Mutating a nanobody against a Linum S-protein homolog

The target is an S-protein homolog from Linum: MTRSKPAVSQAKLLVTVTLATILFMARPTIQRTACVRNDLSDRILIVHCRSADDNLHAHLLDVKANISWSFNDNSELVRLTFFRCRLAVEDKRLSFNAYYQGTDIGGYDIEWSVRDDGVYLVTGDGNVESSPRQEWN

The starting nanobody, numbered sequentially along its chain, is: QVKLEESGGGLVQAGGSLRLSCAASGRTFGILIMGWFRQTPGKERELVAAITNDGLSTHYADSVKGRFTISRDNAKSTVYLQMNSLKPEDTAVYYCAAIGEDLRWDYWGPGTQVTVSS

The two are predicted to dock like this:
Amino acid sequence: MTRSKPAVSQAKLLVTVTLATILFMARPTIQRTACVRNDLSDRILIVHCRSADDNLHAHLLDVKANISWSFNDNSELVRLTFFRCRLAVEDKRLSFNAYYQGTDIGGYDIEWSVRDDGVYLVTGDGNVESSPRQEWN
Amino acid sequence: QVKLEESGGGLVQAGGSLRLSCAASGRTFGILIMGWFRQTPGKERELVAAITNDGLSTHYADSVKGRFTISRDNAKSTVYLQMNSLKPEDTAVYYCAAIGEDLRWDYWGPGTQVTVSS
């Protein structure tokens, strides 16, 4: 004698598995953007940003031009994501961290304003910080 | 340790074309950007065009946009400036130059004369 299982019990099991699978698969993917803008009064800016894995190459930026790039934080905790930028104007030099995973620098749109006295973070409300994060050397 | 040599300069009528070449030799692995400057007597050198070592990014002065094209041949470490629709105002000594790892225009060629007659 073979007994069949009630169809209602199998249907409840499938719904539960499907709901759990949907919840595990509904994880949001978040992308960040960083930007370095030439806000110098009248000089071309040389910018070279890189991370451990990415070389964004050197660029020449006219006044009010920018370089921007998109990235995600490392999903594996072997090494934190960071970008470091080297800046040059004539004989002056400046290096700074444009992004470091786990810091409170900006939201998902990180903006740096390069000015005659140094590099400034633009906050999420569009205001420029009152002092530079790094001065020219 | 890096030597730059220009060629292709000369005399041309207004509206004509010239192609400048710059060959890089020596320890070229540290070059990040190559470009062309020009200079007339009594004036500072002017950046005309630049290209990254991978060839993917270029820069042009406003005065030459649409008329000049910079390109490179990675196999030969050679950069070209195609100059079209030349004007008498383009008359200058043209210098090939390069930016190394210190982000300075450290390397310069001896220059080649371009003369555009009206």

Every structure and outcome here is a computed prediction, with no assay behind it.

What happens if the nanobody's W105, a CDR3 residue that only grazes target L60, is mutated to tyrosine? W105Y is strongly disfavored by the calculation, and no reliable bound arrangement emerges. Such a faint contact does not explain so large a loss, though the tryptophan may support the shape of its own loop. The starting design remains the incumbent.

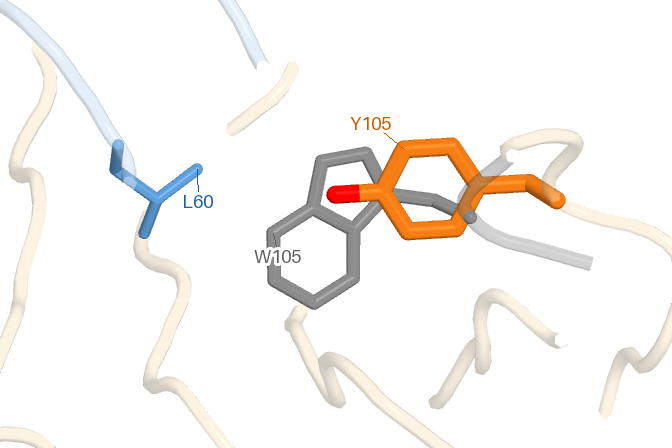
W105Y beside target L60, with the old side chain in gray, the new one in orange and target residues in blue. Dashes in these pictures mark polar contacts in a single prediction; the discussion ignores those that don't recur across predictions.

In CDR2, S57 hydrogen-bonds to target H59. How does the longer, positively charged side chain of S57K fare? It is predicted to be tolerated, with no real gain, so the incumbent stays. The lysine rests against target H59 instead of hydrogen-bonding to it, and packing may make up for the lost bond.

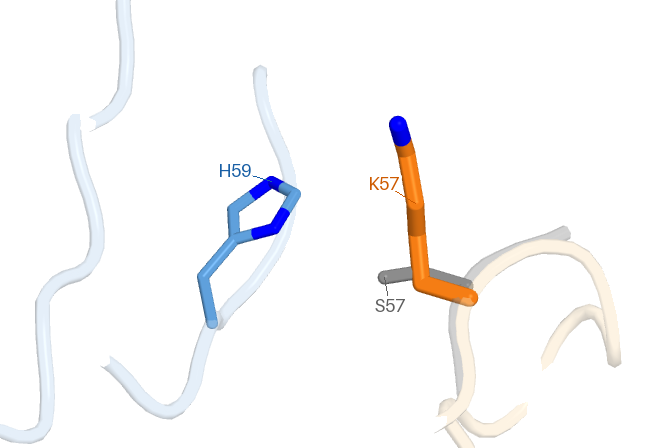
S57K beside target H59.

L103 in CDR3 lies against target I46, R86 and A88. What does L103I, a change to leucine's isomer, do? It is predicted to be severely damaging, leaving the nanobody without a dependable placement, and is dropped. Isoleucine is similarly hydrophobic but branches closer to the backbone, which suggests that this site depends on side-chain shape.

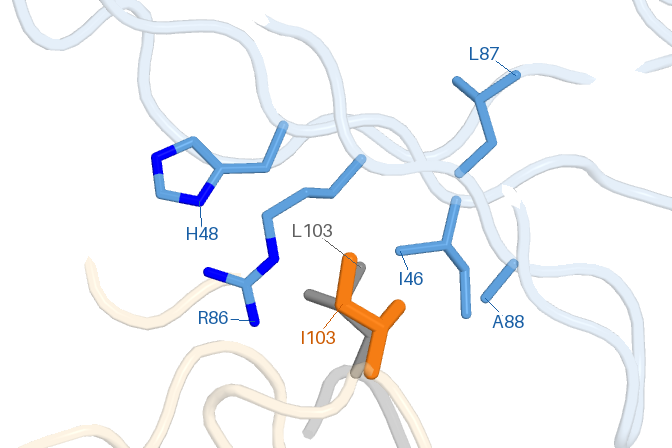
L103I with target I46, H48, R86, L87 and A88.

The nanobody's own H59, in CDR2, leans on target L60. What follows from H59K? The calculation heavily disfavors it and finds no convincing complex, so the histidine stays. A flexible, charged lysine is plausibly a poor substitute for a compact ring next to a hydrophobic residue.

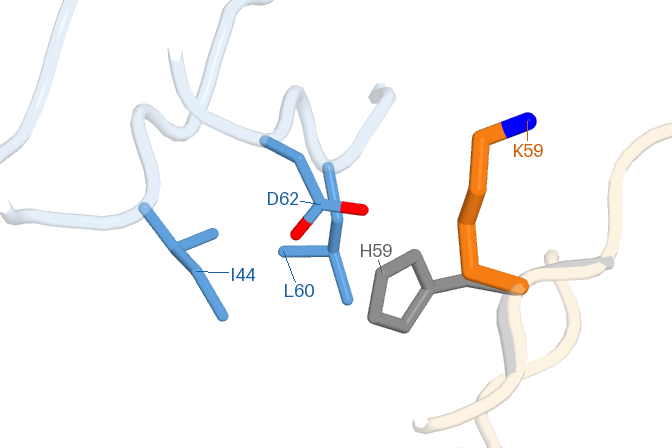
H59K, laid onto the incumbent's pose, with target I44, L60 and D62.

D54 in CDR2 forms a hydrogen bond with target H57. What is the effect of D54S, which shortens the side chain and removes its charge? The mutation is predicted to be advantageous, and this design becomes the incumbent. S54 makes no lasting contact with the target, so its contacts do not account for the gain. Perhaps the bond did not repay the cost of taking a charged group partly out of water.

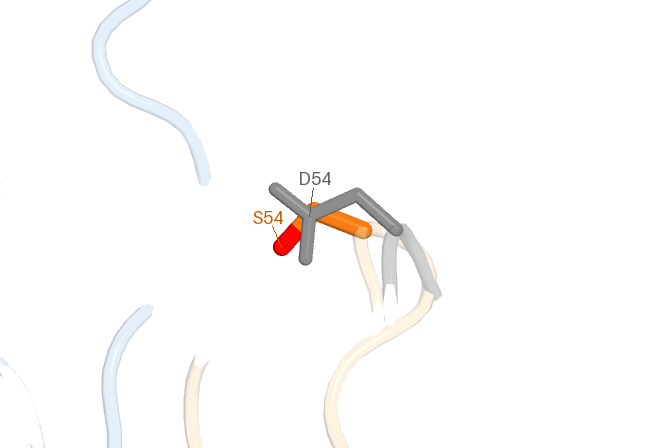
D54S, with the old nanobody laid onto the new pose and no target residue near enough to draw.

How does a design combining A50W and S57N in CDR2 with D102Y and L103D in CDR3 compare? In the incumbent, A50 brushes target L60, and S57 now hydrogen-bonds to that leucine's backbone. D102 has a backbone hydrogen bond with target R93, while L103 sits against target I46, R86 and A88.

The set is strongly disfavored, gives no trustworthy pose and is discarded. Placing a charge beside target I46 and A88 is a reasonable suspect, given the sensitivity of position 103, but no single mutation can be blamed.

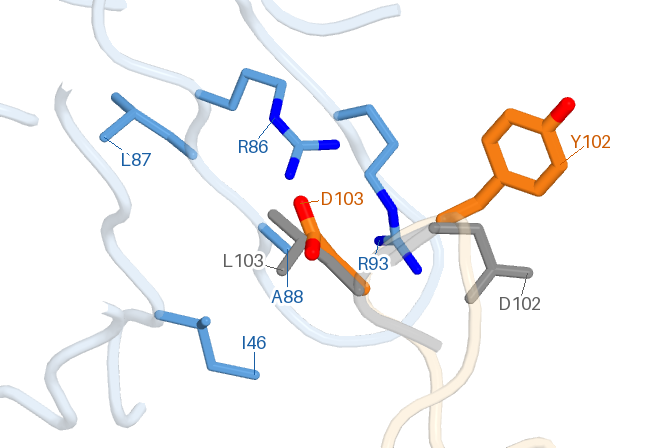
L103D and D102Y, laid onto the incumbent's pose, with target I46, R86, L87, A88 and R93.

What comes of S57R together with the CDR3 mutations G100D, E101D and R104K? S57 bonds to the backbone of target L60, and G100 has no regular partner. E101 holds target R86 through a backbone hydrogen bond and a salt bridge, and R104 lies against target R93 despite their like charges.

This design is predicted to be very damaging, with no credible docking, and the incumbent stands. Losing glycine could strain the loop, and an aspartate at 101 might fall short of target R86, but these possibilities cannot be separated.

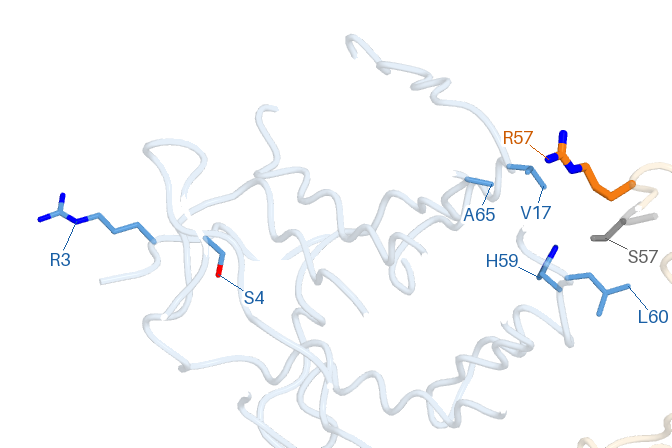
S57R with target residues including H59, L60 and A65.

T52 in CDR2 rests on target L60. How does the aromatic ring of T52F affect the design? The calculation disfavors it by a wide margin and cannot settle on a bound position, so it is not kept. The likely difficulty is a large, rigid ring in a space suited to something smaller.

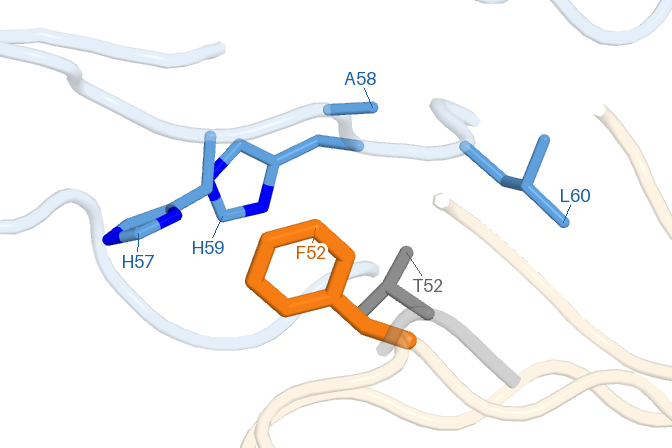
T52F with target H57, A58, H59 and L60.

And what if that same threonine, against target L60, undergoes T52I? This mutation is favored by the calculation and joins D54S in a new incumbent. I52 packs against target H57 and H59, and the nanobody's H59 gains contact with target D62. Isoleucine keeps threonine's branching while replacing its hydroxyl with hydrocarbon, so it probably covers the histidines without the bulk of an aromatic ring.

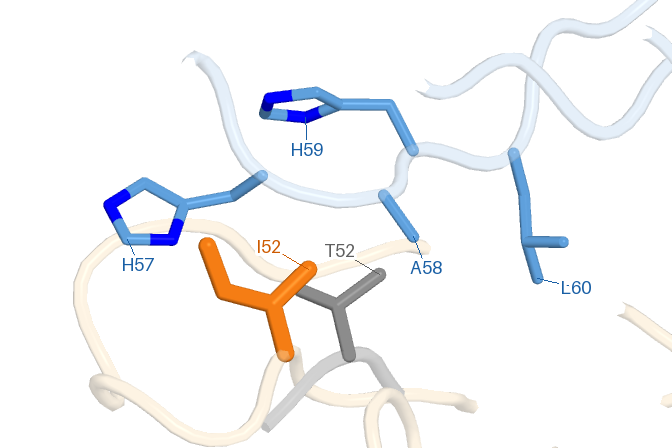
T52I with target H57, A58, H59 and L60.

What results from I31T in CDR1 combined with I52G, N53W and L56G in CDR2? Of the residues replaced, only I52 has steady contacts, with target H57 and H59. The combination is predicted to be highly advantageous and becomes the incumbent.

The nanobody shifts on the target. W53 now lies against target H57 and H59 and hydrogen-bonds to the backbone of target A58. T31 also meets target H57, while G52 only skims target L60 and G56 has no steady partner. Elsewhere, the nanobody's A50 packs against target L60, S57 bonds to the L60 backbone, and its H59 leaves L60 for target I44. L32 loses target A58, and D102 loses its backbone bond with target R93.

Tryptophan offers a broad face and a hydrogen-bond donor, both suited to this histidine-rich patch, and glycine at 52 may make room for the rearrangement. Still, the gain belongs to the mutations as a group.

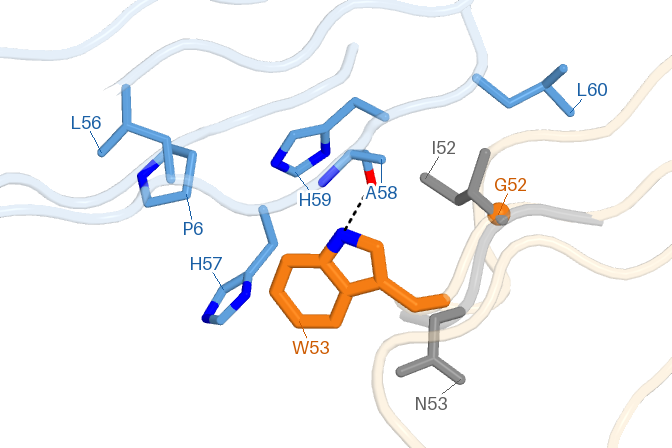
N53W and I52G, with the old nanobody laid onto the new pose, near target residues including H57, A58, H59 and L60.

D102 in CDR3 is now only marginally in contact with target R86 and R93. What does neutralizing it with D102N do? The mutation is disfavored by the calculation, and the aspartate is retained. N102 does regain the backbone hydrogen bond with target R93, but a negative charge near these arginines may be worth more, even without a steady salt bridge.

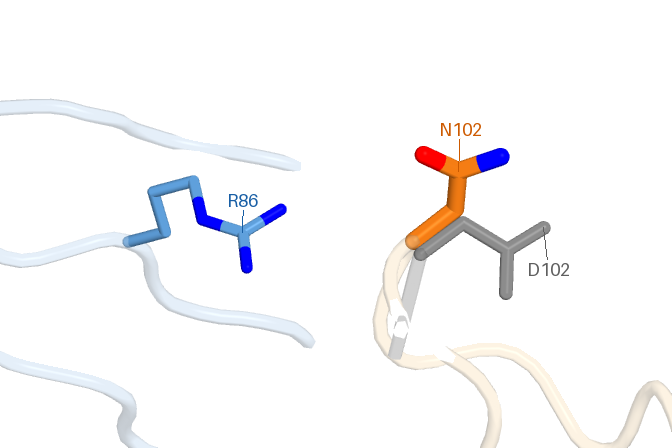
D102N beside target R86.

How does S57A fare, removing the hydroxyl from the CDR2 serine that bonds to the backbone of target L60? It is predicted to be tolerated, leaving the outcome about level and the incumbent in place. A57 loses the bond and only lightly touches target L60. Together with the earlier lysine result, this suggests that the serine's hydrogen bonding contributes little.

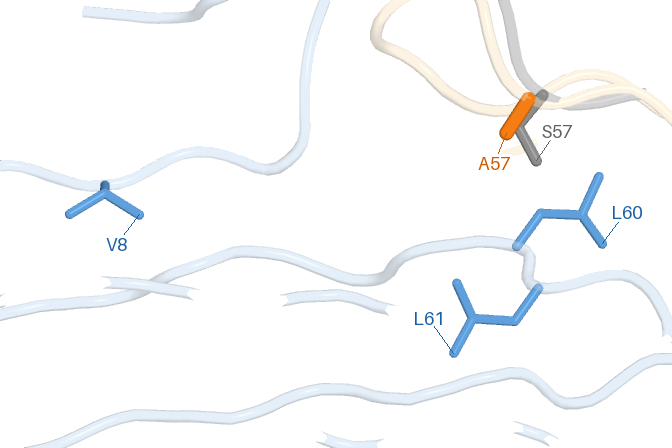
S57A with target V8, L60 and L61.

G52 in CDR2 has just a glancing contact with target L60. What happens with G52Y? The prediction is a large loss, and the glycine stays. Y52 packs against target A58 and H59, but the pose moves: I33 loses target H59, A50 loses target L60, and W53 loses its bond to the backbone of target A58. As with phenylalanine, the ring seems too bulky here, making its own contacts at its neighbors' expense.

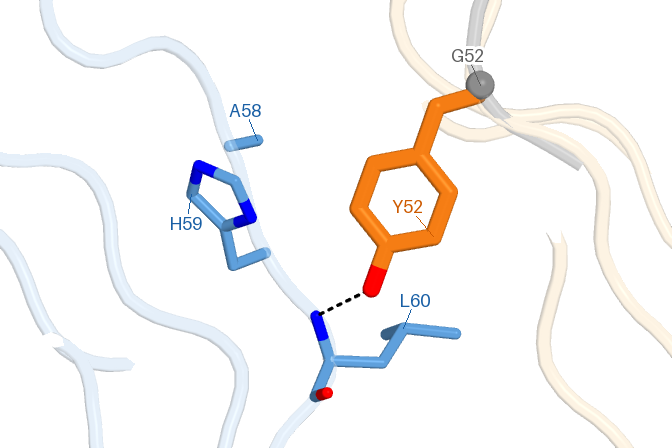
G52Y, with the old nanobody laid onto the new pose, near target A58, H59 and L60.

The nanobody's H59 in CDR2 now lies against target I44 and D62 and hydrogen-bonds to D62. What is the effect of H59S? It is sharply disfavored by the calculation and is not adopted. Serine keeps a hydrogen bond to target D62 but gives up the packing, and W53 loses both its contact with target H59 and its bond to target A58. Since lysine also fares badly, the histidine ring probably helps hold CDR2 in position.

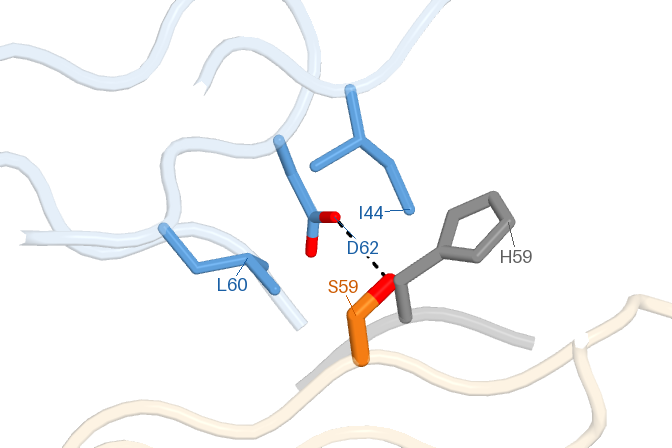
H59S with target I44, L60 and D62.

How does the incumbent respond to T31P in CDR1 with G52V, S57L and T58I in CDR2? T31 rests on target H57, G52 grazes target L60, S57 bonds to the L60 backbone, and T58 lightly touches target Q10, L60 and D62.

These mutations are predicted to be severely damaging together, yield no reliable complex and are set aside. Proline may distort CDR1, or the added bulk may crowd CDR2 in its shifted pose, but the individual effects are unknown.

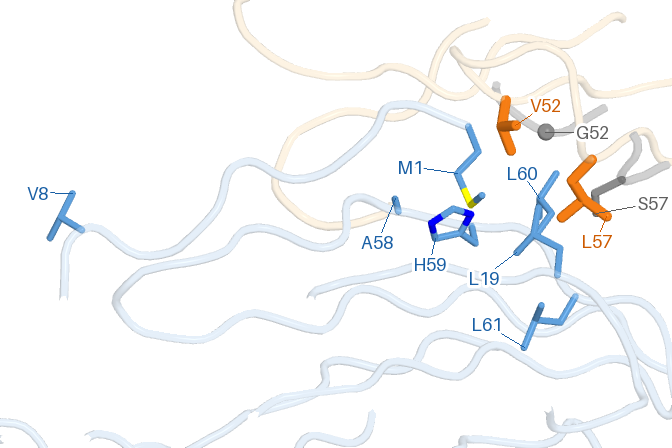
S57L and G52V with target residues including V8, A58, H59, L60 and L61.

What does T58V do on its own, putting a methyl in place of the hydroxyl on the CDR2 threonine that brushes target Q10, L60 and D62? The calculation is essentially indifferent, so the incumbent is unchanged. V58 remains in faint contact with target L60 and D62, as might be expected of a similarly shaped residue at the edge of the interface.

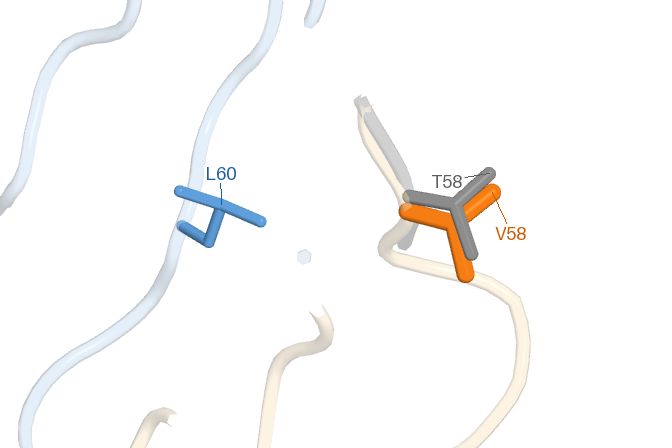
T58V beside target L60.

The best design overall carries I31T, T52G, N53W, D54S and L56G. It is strongly favored over the start, and its interface is predicted with confidence. Its sequence is: QVKLEESGGGLVQAGGSLRLSCAASGRTFGTLIMGWFRQTPGKERELVAAIGWSGGSTHYADSVKGRFTISRDNAKSTVYLQMNSLKPEDTAVYYCAAIGEDLRWDYWGPGTQVTVSS

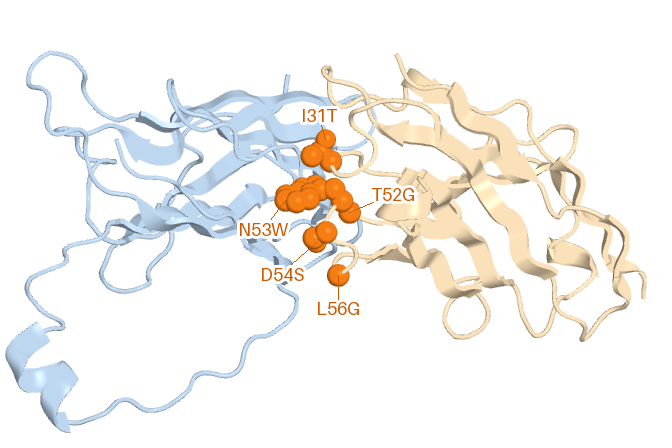
The whole final complex, with the target in pale blue, the nanobody in pale orange and side chains that differ from the start as orange spheres.

The predictions favor a binder that covers two patches of this target. On the stretch from target H57 to L60, they favor W53 against the histidines with a bond to the A58 backbone, accompanied by T31, I33, A50 and a glycine at 52, although these roles are not tested separately. Serine is preferred to aspartate at 54, and the nanobody's H59 provides a ring against target I44 and a hydrogen bond to target D62.

On the other patch, the modelled interface uses hydrophobic I99 and L103 against target I46, with L103 also meeting target H48, R86 and A88 and making a backbone bond with target R93. E101 makes a backbone bond with target R86, R104 forms a salt bridge with target D91, and a negative charge is preferred at 102.

Nanobody positions 57 and 58 tolerate the single mutations tried. The predictions argue against aromatic rings at 52, lysine or serine at 59, and even the conservative-looking L103I and W105Y.